# A nanobody against a helix and loop of a clostridial sigma factor domain protein

The surface this nanobody covers is centred on the end of a helix and the loop that follows it. The helix presents a lysine and a glutamate among aromatic and aliphatic side chains, and the loop adds a glycine, a phenylalanine and an isoleucine. The patch belongs to an RNA polymerase sigma factor 70 region 4 type 2 domain-containing protein from Clostridia.

The target sequence, which may be one domain of that protein: MKSGLNIDNEIIFFAYKFAYRLCGNRKAAEKLVEFSIEGHYKHCQDNSLLLLKGIWQEFVKYYGFIEFQEGAEVQKILLSLPVQLRCGVILKDIFKYDYEQIAQVLSITPQEVQKIVAQGRRRVVASRKMLTEETIKG

The starting nanobody, a VHH of 118 residues: QVQLVEYGGGSVQAGGYLRLSCVASGSTSSITATGWYRQAPGKERELVASITDDDRTNYADSVKGRFTISRDNAKNTVYLQMNSLKPEDTAVYYCAANLRTDPGKKYWGQGTQVTVSS

Folding the sequences together gives this model.
Amino acid sequence: MKSGLNIDNEIIFFAYKFAYRLCGNRKAAEKLVEFSIEGHYKHCQDNSLLLLKGIWQEFVKYYGFIEFQEGAEVQKILLSLPVQLRCGVILKDIFKYDYEQIAQVLSITPQEVQKIVAQGRRRVVASRKMLTEETIKG
Amino acid sequence: QVQLVEYGGGSVQAGGYLRLSCVASGSTSSITATGWYRQAPGKERELVASITDDDRTNYADSVKGRFTISRDNAKNTVYLQMNSLKPEDTAVYYCAANLRTDPGKKYWGQGTQVTVSS
């Protein structure tokens, strides 16, 4: 069926974008997507949240055992976050999911998601504020 | 929570071999990947090899073909077979593990010294 094939290509690009935001390394992101698609593809054809959950689980498995490299300025701030806070901010502020959807991805409660996103946002703001203050007072 | 203990470090001559063991205890069923790092004096800690709970392996370029990582689930043990050792392999070797239940936190052993003399 042609719609299934089209969905597969879009889902691969979607998964890669998420994986890249997590690890900041193109080869690492490609590996995460590969491992996640093999394990989750049939169950994720029409459910992108299950695919993102799989990518998150593989990322946690391989953390520190796959090289992570530099990215853009915003990516560097994201990479400075503890991984659970990083994932929460990515899903909430970049992908625009609600707390219930993020809870499904992270396998935690929506209340825990709310705390994670708030903490991640505070660290992002603090990092940007510190850079601005250093430039002005400099 | 897990505890990791390294065994098998020591001194050998260049060209020799050693086998390191990393024995895990505690919540070992939560371990998704285990690996070996090393830190030479004055250098940053670097990844040497890793193995996942589904037996996928990864090696640093500097050790490919000389080192082999493996695991024995029944003994909660991960091994690093180090062949054709060089003085450049001299370092403290650390075992590390990732747990499914504690994202982003690495659990570390205390380290074991490996010294390769000319």

Every structure here is predicted, and every verdict on binding is computed from those models rather than measured. Residues are numbered sequentially along each chain, not by an antibody scheme.

In the starting model, the binder's A33, Y37, L47, S50 and N98 gather around the target's F65. CDR2 lies against the helix, meeting target E58, K61 and Y62, while P103 in CDR3 rests on target W56 and V60. Each round makes one edit to the best design so far.

## Where CDR1 and CDR3 meet the target's F65

Round 1 makes A33→L in CDR1, and the predicted interaction loses strength against the starting design. The alanine touches both K61 and F65 of the target. With leucine, the binder cannot be placed reliably, so there are no new contacts to read. Leucine is also nonpolar, which makes its extra bulk the likely problem. A33 stays.

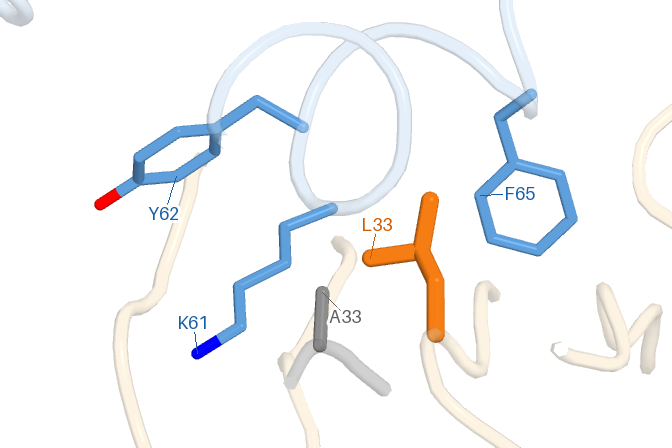
A33→L beside target K61, Y62 and F65, with the old side chain in gray, the new one in orange and the target's residues in blue. Only one of the repeated predictions is pictured each time, with dashes for its possible hydrogen bonds; the description keeps to bonds found in a majority of the models.

Round 2 tries N98→Y in CDR3, and this variant is predicted to bind worse. The asparagine hydrogen bonds to the target backbone at V60, K61 and Y63 and leans on F65. The tyrosine variant has no dependable docked position. A rigid ring probably cannot fit where the small amide tucks against the end of the helix, and the edit is dropped.

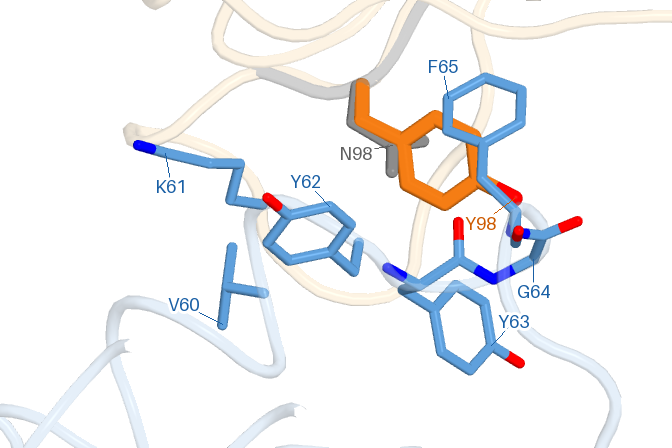
N98→Y laid onto the earlier design's pose, with the target stretch from V60 to F65.

Round 3 tests N98→M, and the predicted affinity moves upward. Methionine gives up the backbone hydrogen bonds and lies against target G64 and F65. The rest of the interface shifts too. Binder N58 now touches target Y62, and binder R56 comes near the like charge of target K61. Binder T32 and A33 lose their packing against K61, and binder Y37 loses its hydrogen bond to the target's G64 backbone.

A flexible, nonpolar chain that can follow the loop seems to be worth more than these losses, though the rearrangement may contribute. M98 is carried forward.

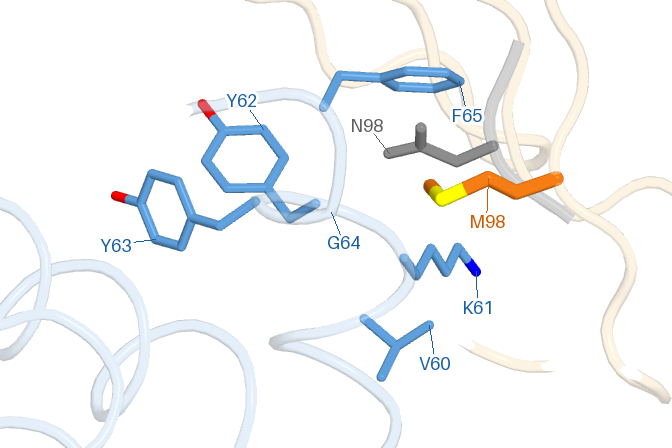
N98→M, with target residues V60 through F65.

Round 4 brings G35→M in CDR1, a large predicted setback against the best design so far. The glycine only grazes target F65, and with methionine the model finds no convincing complex. A long side chain here plausibly takes up space that the target's ring needs. The edit is discarded.

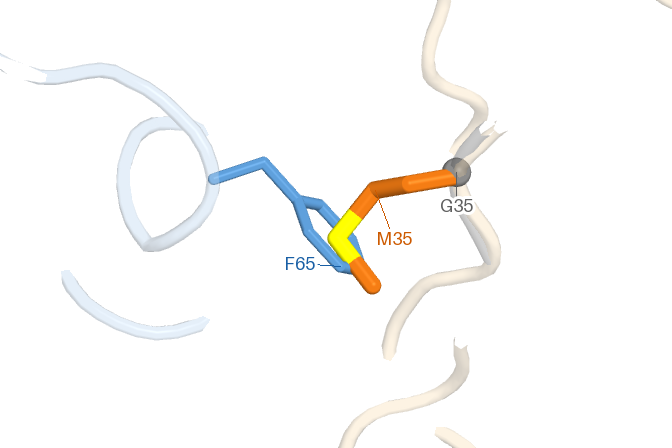
G35→M laid onto the earlier design's pose, next to target F65.

Round 5 tries G35→S, which is modelled as far looser than the best design so far. Glycine's faint contact with target F65 again gives way to an uncertain placement. Serine is small, so bulk alone is a poor explanation. Its hydroxyl may end up buried without a hydrogen bonding partner, which is costly in a nonpolar setting. Serine is not kept.

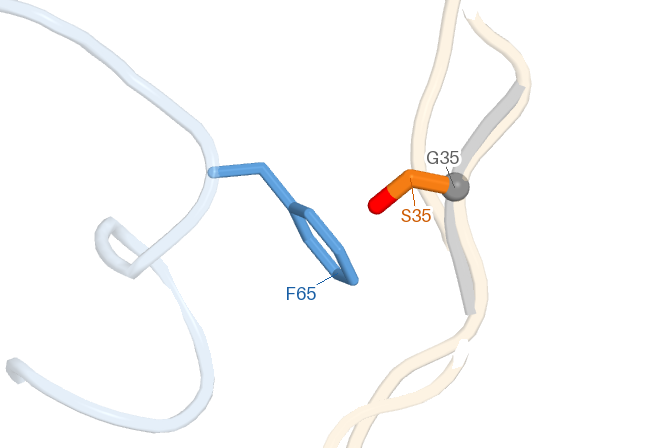
G35→S superimposed on the earlier design's pose, with target F65.

## CDR2 against the target helix

With T52→I in place for round 6, the binder is expected to bind worse. Threonine sits against target K61 and Y62, and so does isoleucine, so the contacts do not explain the loss. Both side chains branch at the beta carbon, but isoleucine is larger and lacks the hydroxyl, and either difference could matter. T52 stays.

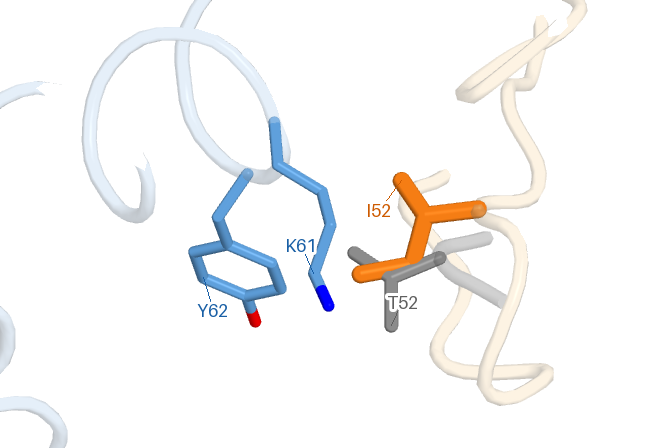
T52→I, with target K61 and Y62.

Round 7 makes T52→G, and the computed interaction loses a great deal of strength. Glycine removes the side chain that meets target K61 and Y62, and no trustworthy binding mode remains. It may also make CDR2 more flexible. Taken with the previous round, this suggests a position sensitive to both adding and removing volume, and threonine is retained.

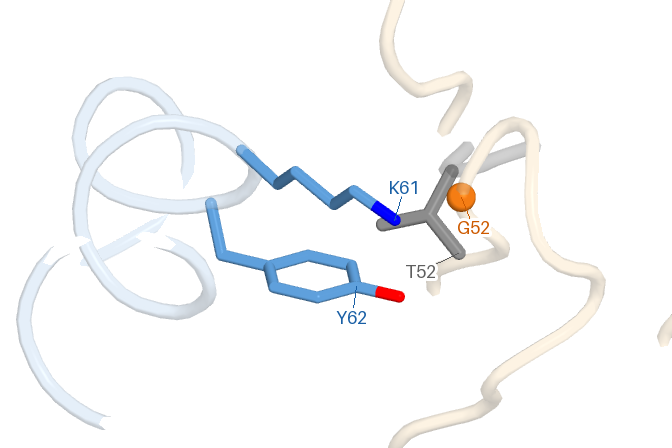
T52→G beside the target's K61 and Y62.

The D53→W variant of round 8 is predicted to bind far worse. The aspartate forms a salt bridge with target K61, while the tryptophan variant cannot be docked with confidence. Losing the opposite charge is a likely cause, although the edit also adds a large ring and the two effects cannot be separated. D53 stays.

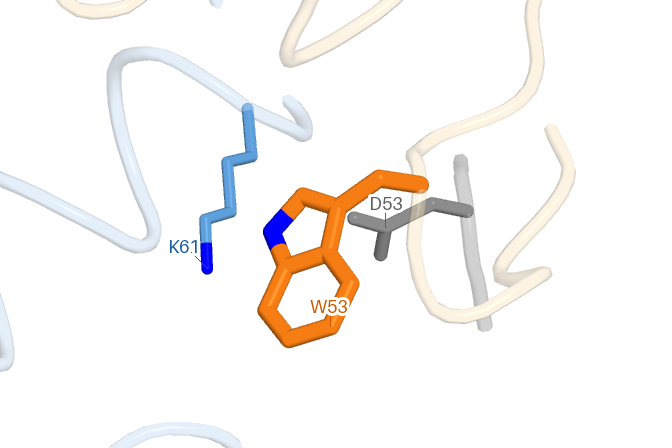
D53→W, with target K61.

## The binder's pocket for the target loop

Under M98→F in round 9, the predicted affinity falls steeply. Methionine lies along target G64 and F65, whereas phenylalanine leaves the complex poorly defined. Both are hydrophobic, so shape is the likelier issue. Tyrosine also fares badly here, which suggests that the site takes a slim chain more readily than a flat, rigid ring. M98 remains.

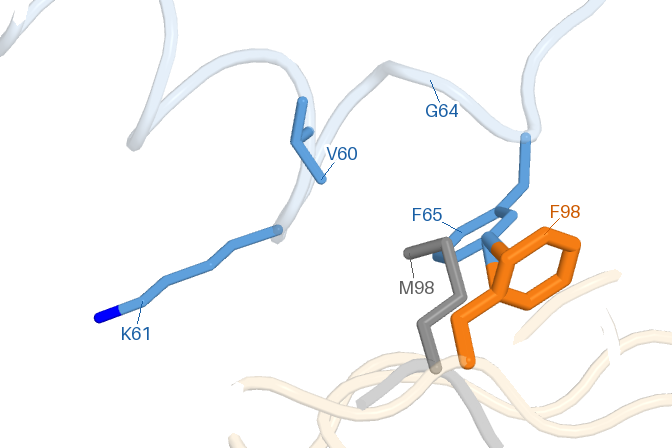
M98→F among target V60, K61, G64 and F65.

Round 10 makes G35→A, and the prediction is an improvement. Where glycine hardly reaches target F65, alanine's methyl group rests against it. The methyl probably fills a small gap without the bulk of methionine or the polarity of serine. Serine differs from alanine by just one oxygen atom, so a poor result with one small residue need not rule out another. A35 joins M98 in the best design so far.

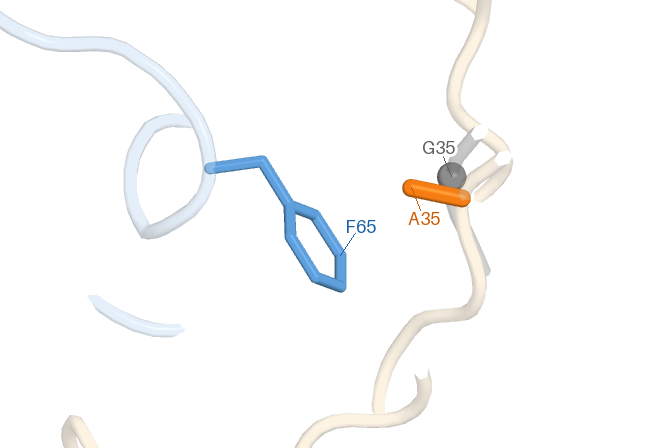
G35→A, with target F65.

Round 11 tests A35→F, which comes out far looser in the prediction. The alanine contacts target F65, but the phenylalanine variant has no reliable orientation on the target. Two aromatic rings can pack well given enough space, and this site appears to have room for little more than a methyl. A35 is kept.

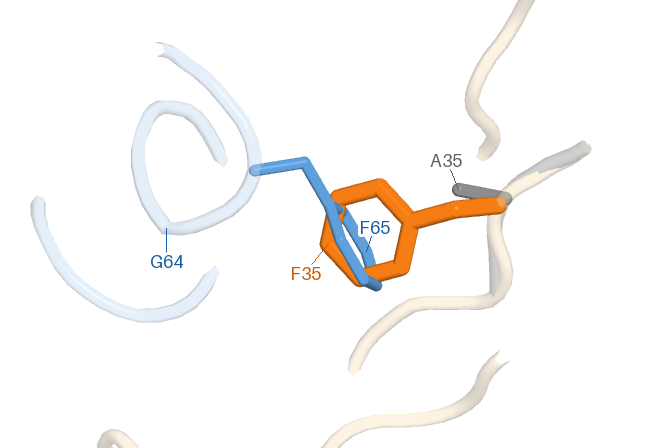
A35→F laid onto the earlier design's pose, near target G64 and F65.

## Further along CDR3

With P103→V in round 12, the binder is expected to bind about the same. Valine covers target W56 and V60 just as proline does. The two offer similar amounts of nonpolar surface, so the contact seems not to depend on proline's ring. With no clear gain, P103 stays.

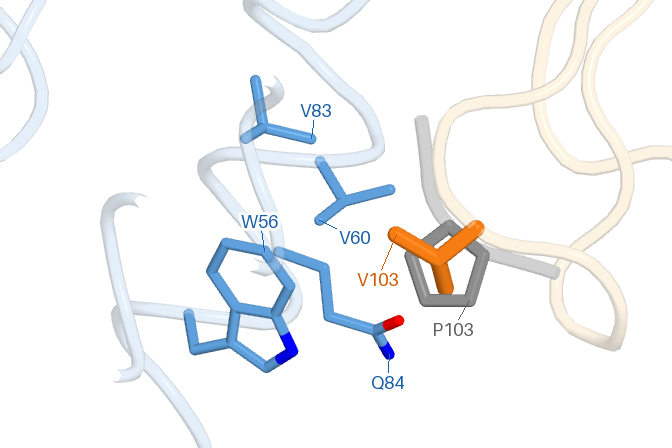
P103→V, with target W56, V60, V83 and Q84.

Round 13 reverses a charge with K106→E, and the modelled interaction weakens. In the best design so far, this lysine lies against target F65. Glutamate keeps that contact, and binder L47 gains one with target I66, so the contacts do not account for the decline. The negative charge or the shorter hydrocarbon stem could be responsible. K106 is retained.

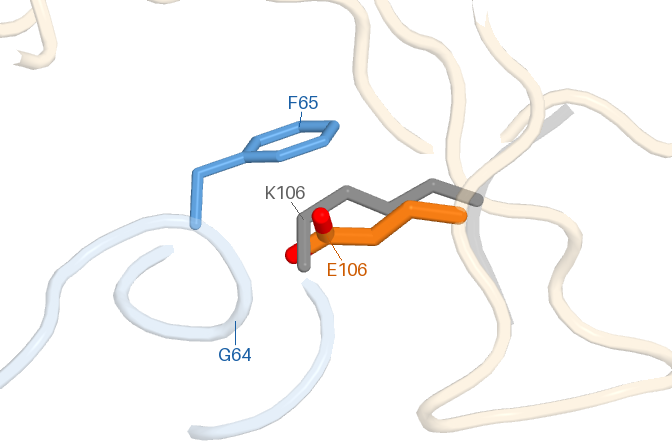
K106→E beside target G64 and F65.

## CDR2 and CDR1 around the target's K61

Round 14 tries D54→E in CDR2, and the variant is predicted to bind worse. The aspartate forms a salt bridge with target K61 in the current model. Glutamate preserves it but also comes close to the negative charge of target E58. Binder R56 is no longer near target K61, which should ease one repulsion, but the new one may outweigh that relief. A single extra methylene can bring a charge within reach of a different neighbour. D54 stays.

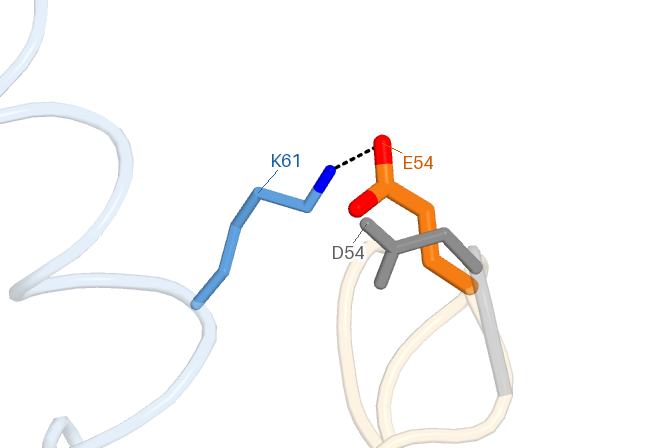
D54→E, with target K61.

Round 15 repeats T52→I, now with A35 present, and the predicted affinity again moves downward. Both residues still contact target K61 and Y62, leaving the cause unresolved. The preference for threonine holds in both backgrounds, and it is kept.

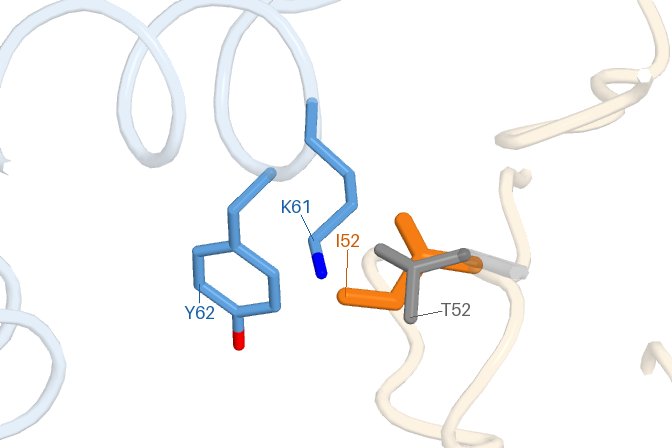
T52→I next to the target's K61 and Y62.

Round 16 makes T32→I in CDR1, a predicted improvement. The threonine only brushes target K61, whereas isoleucine packs against it. Lysine carries its charge at the end of a long hydrocarbon stem, and isoleucine plausibly covers that stem while binder D53 pairs with the tip. The same substitution that changes no contacts at position 52 firms one up here. I32 is carried forward.

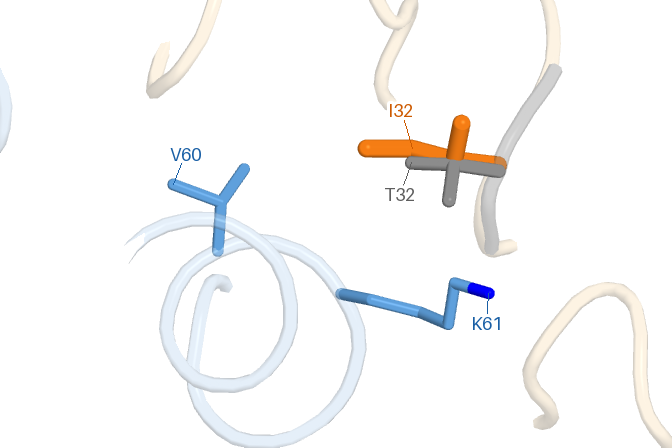
T32→I, with target V60 and K61.

With A33→W in round 17, the binder is expected to bind far worse. The alanine now sits against target F65, and tryptophan leaves no well-supported complex. As with leucine at this position, crowding is the likely reason. A33 stays.

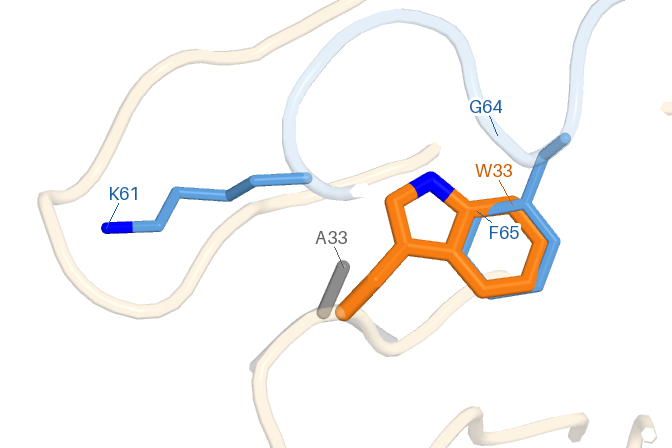
A33→W laid onto the earlier design's pose, with target K61, G64 and F65.

## The whole interface

The best design overall carries T32→I + G35→A + N98→M: QVQLVEYGGGSVQAGGYLRLSCVASGSTSSIIATAWYRQAPGKERELVASITDDDRTNYADSVKGRFTISRDNAKNTVYLQMNSLKPEDTAVYYCAAMLRTDPGKKYWGQGTQVTVSS

It is predicted to bind far better than the starting nanobody, and its modelled interface is moderately confident.

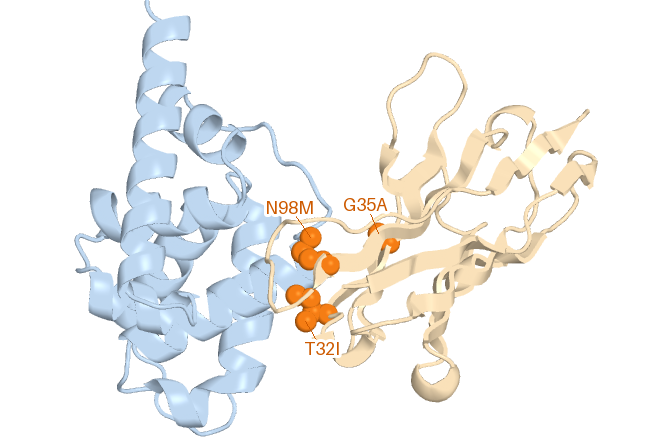
The final complex, with the target in pale blue, the binder in pale orange and the side chains that differ from the start as orange spheres.

The predictions favor a close-fitting, nonpolar pocket for the target's F65, formed by binder A33, A35, Y37, L47, M98 and K106. Alanine is the best residue tried at both 33 and 35, and flexible methionine is the best tried at 98. Position 106 does better with lysine than glutamate, while 103 accepts proline or valine over target W56 and V60.

Along the helix, they favor engaging target K61 through both packing and charge, with isoleucine at binder position 32, threonine at 52 and aspartate at 53. Binder R56 pairs with target E58, and binder N58 hydrogen bonds to the backbone of target Y62, though neither is tested by an edit.

The predictions argue against bulk at binder positions 33 and 35, a hydroxyl at 35 and aromatic rings at 98. In CDR2, they disfavor isoleucine or glycine at 52, trading the charge at 53 for a large ring, and a longer acid at 54 that reaches toward the target's E58.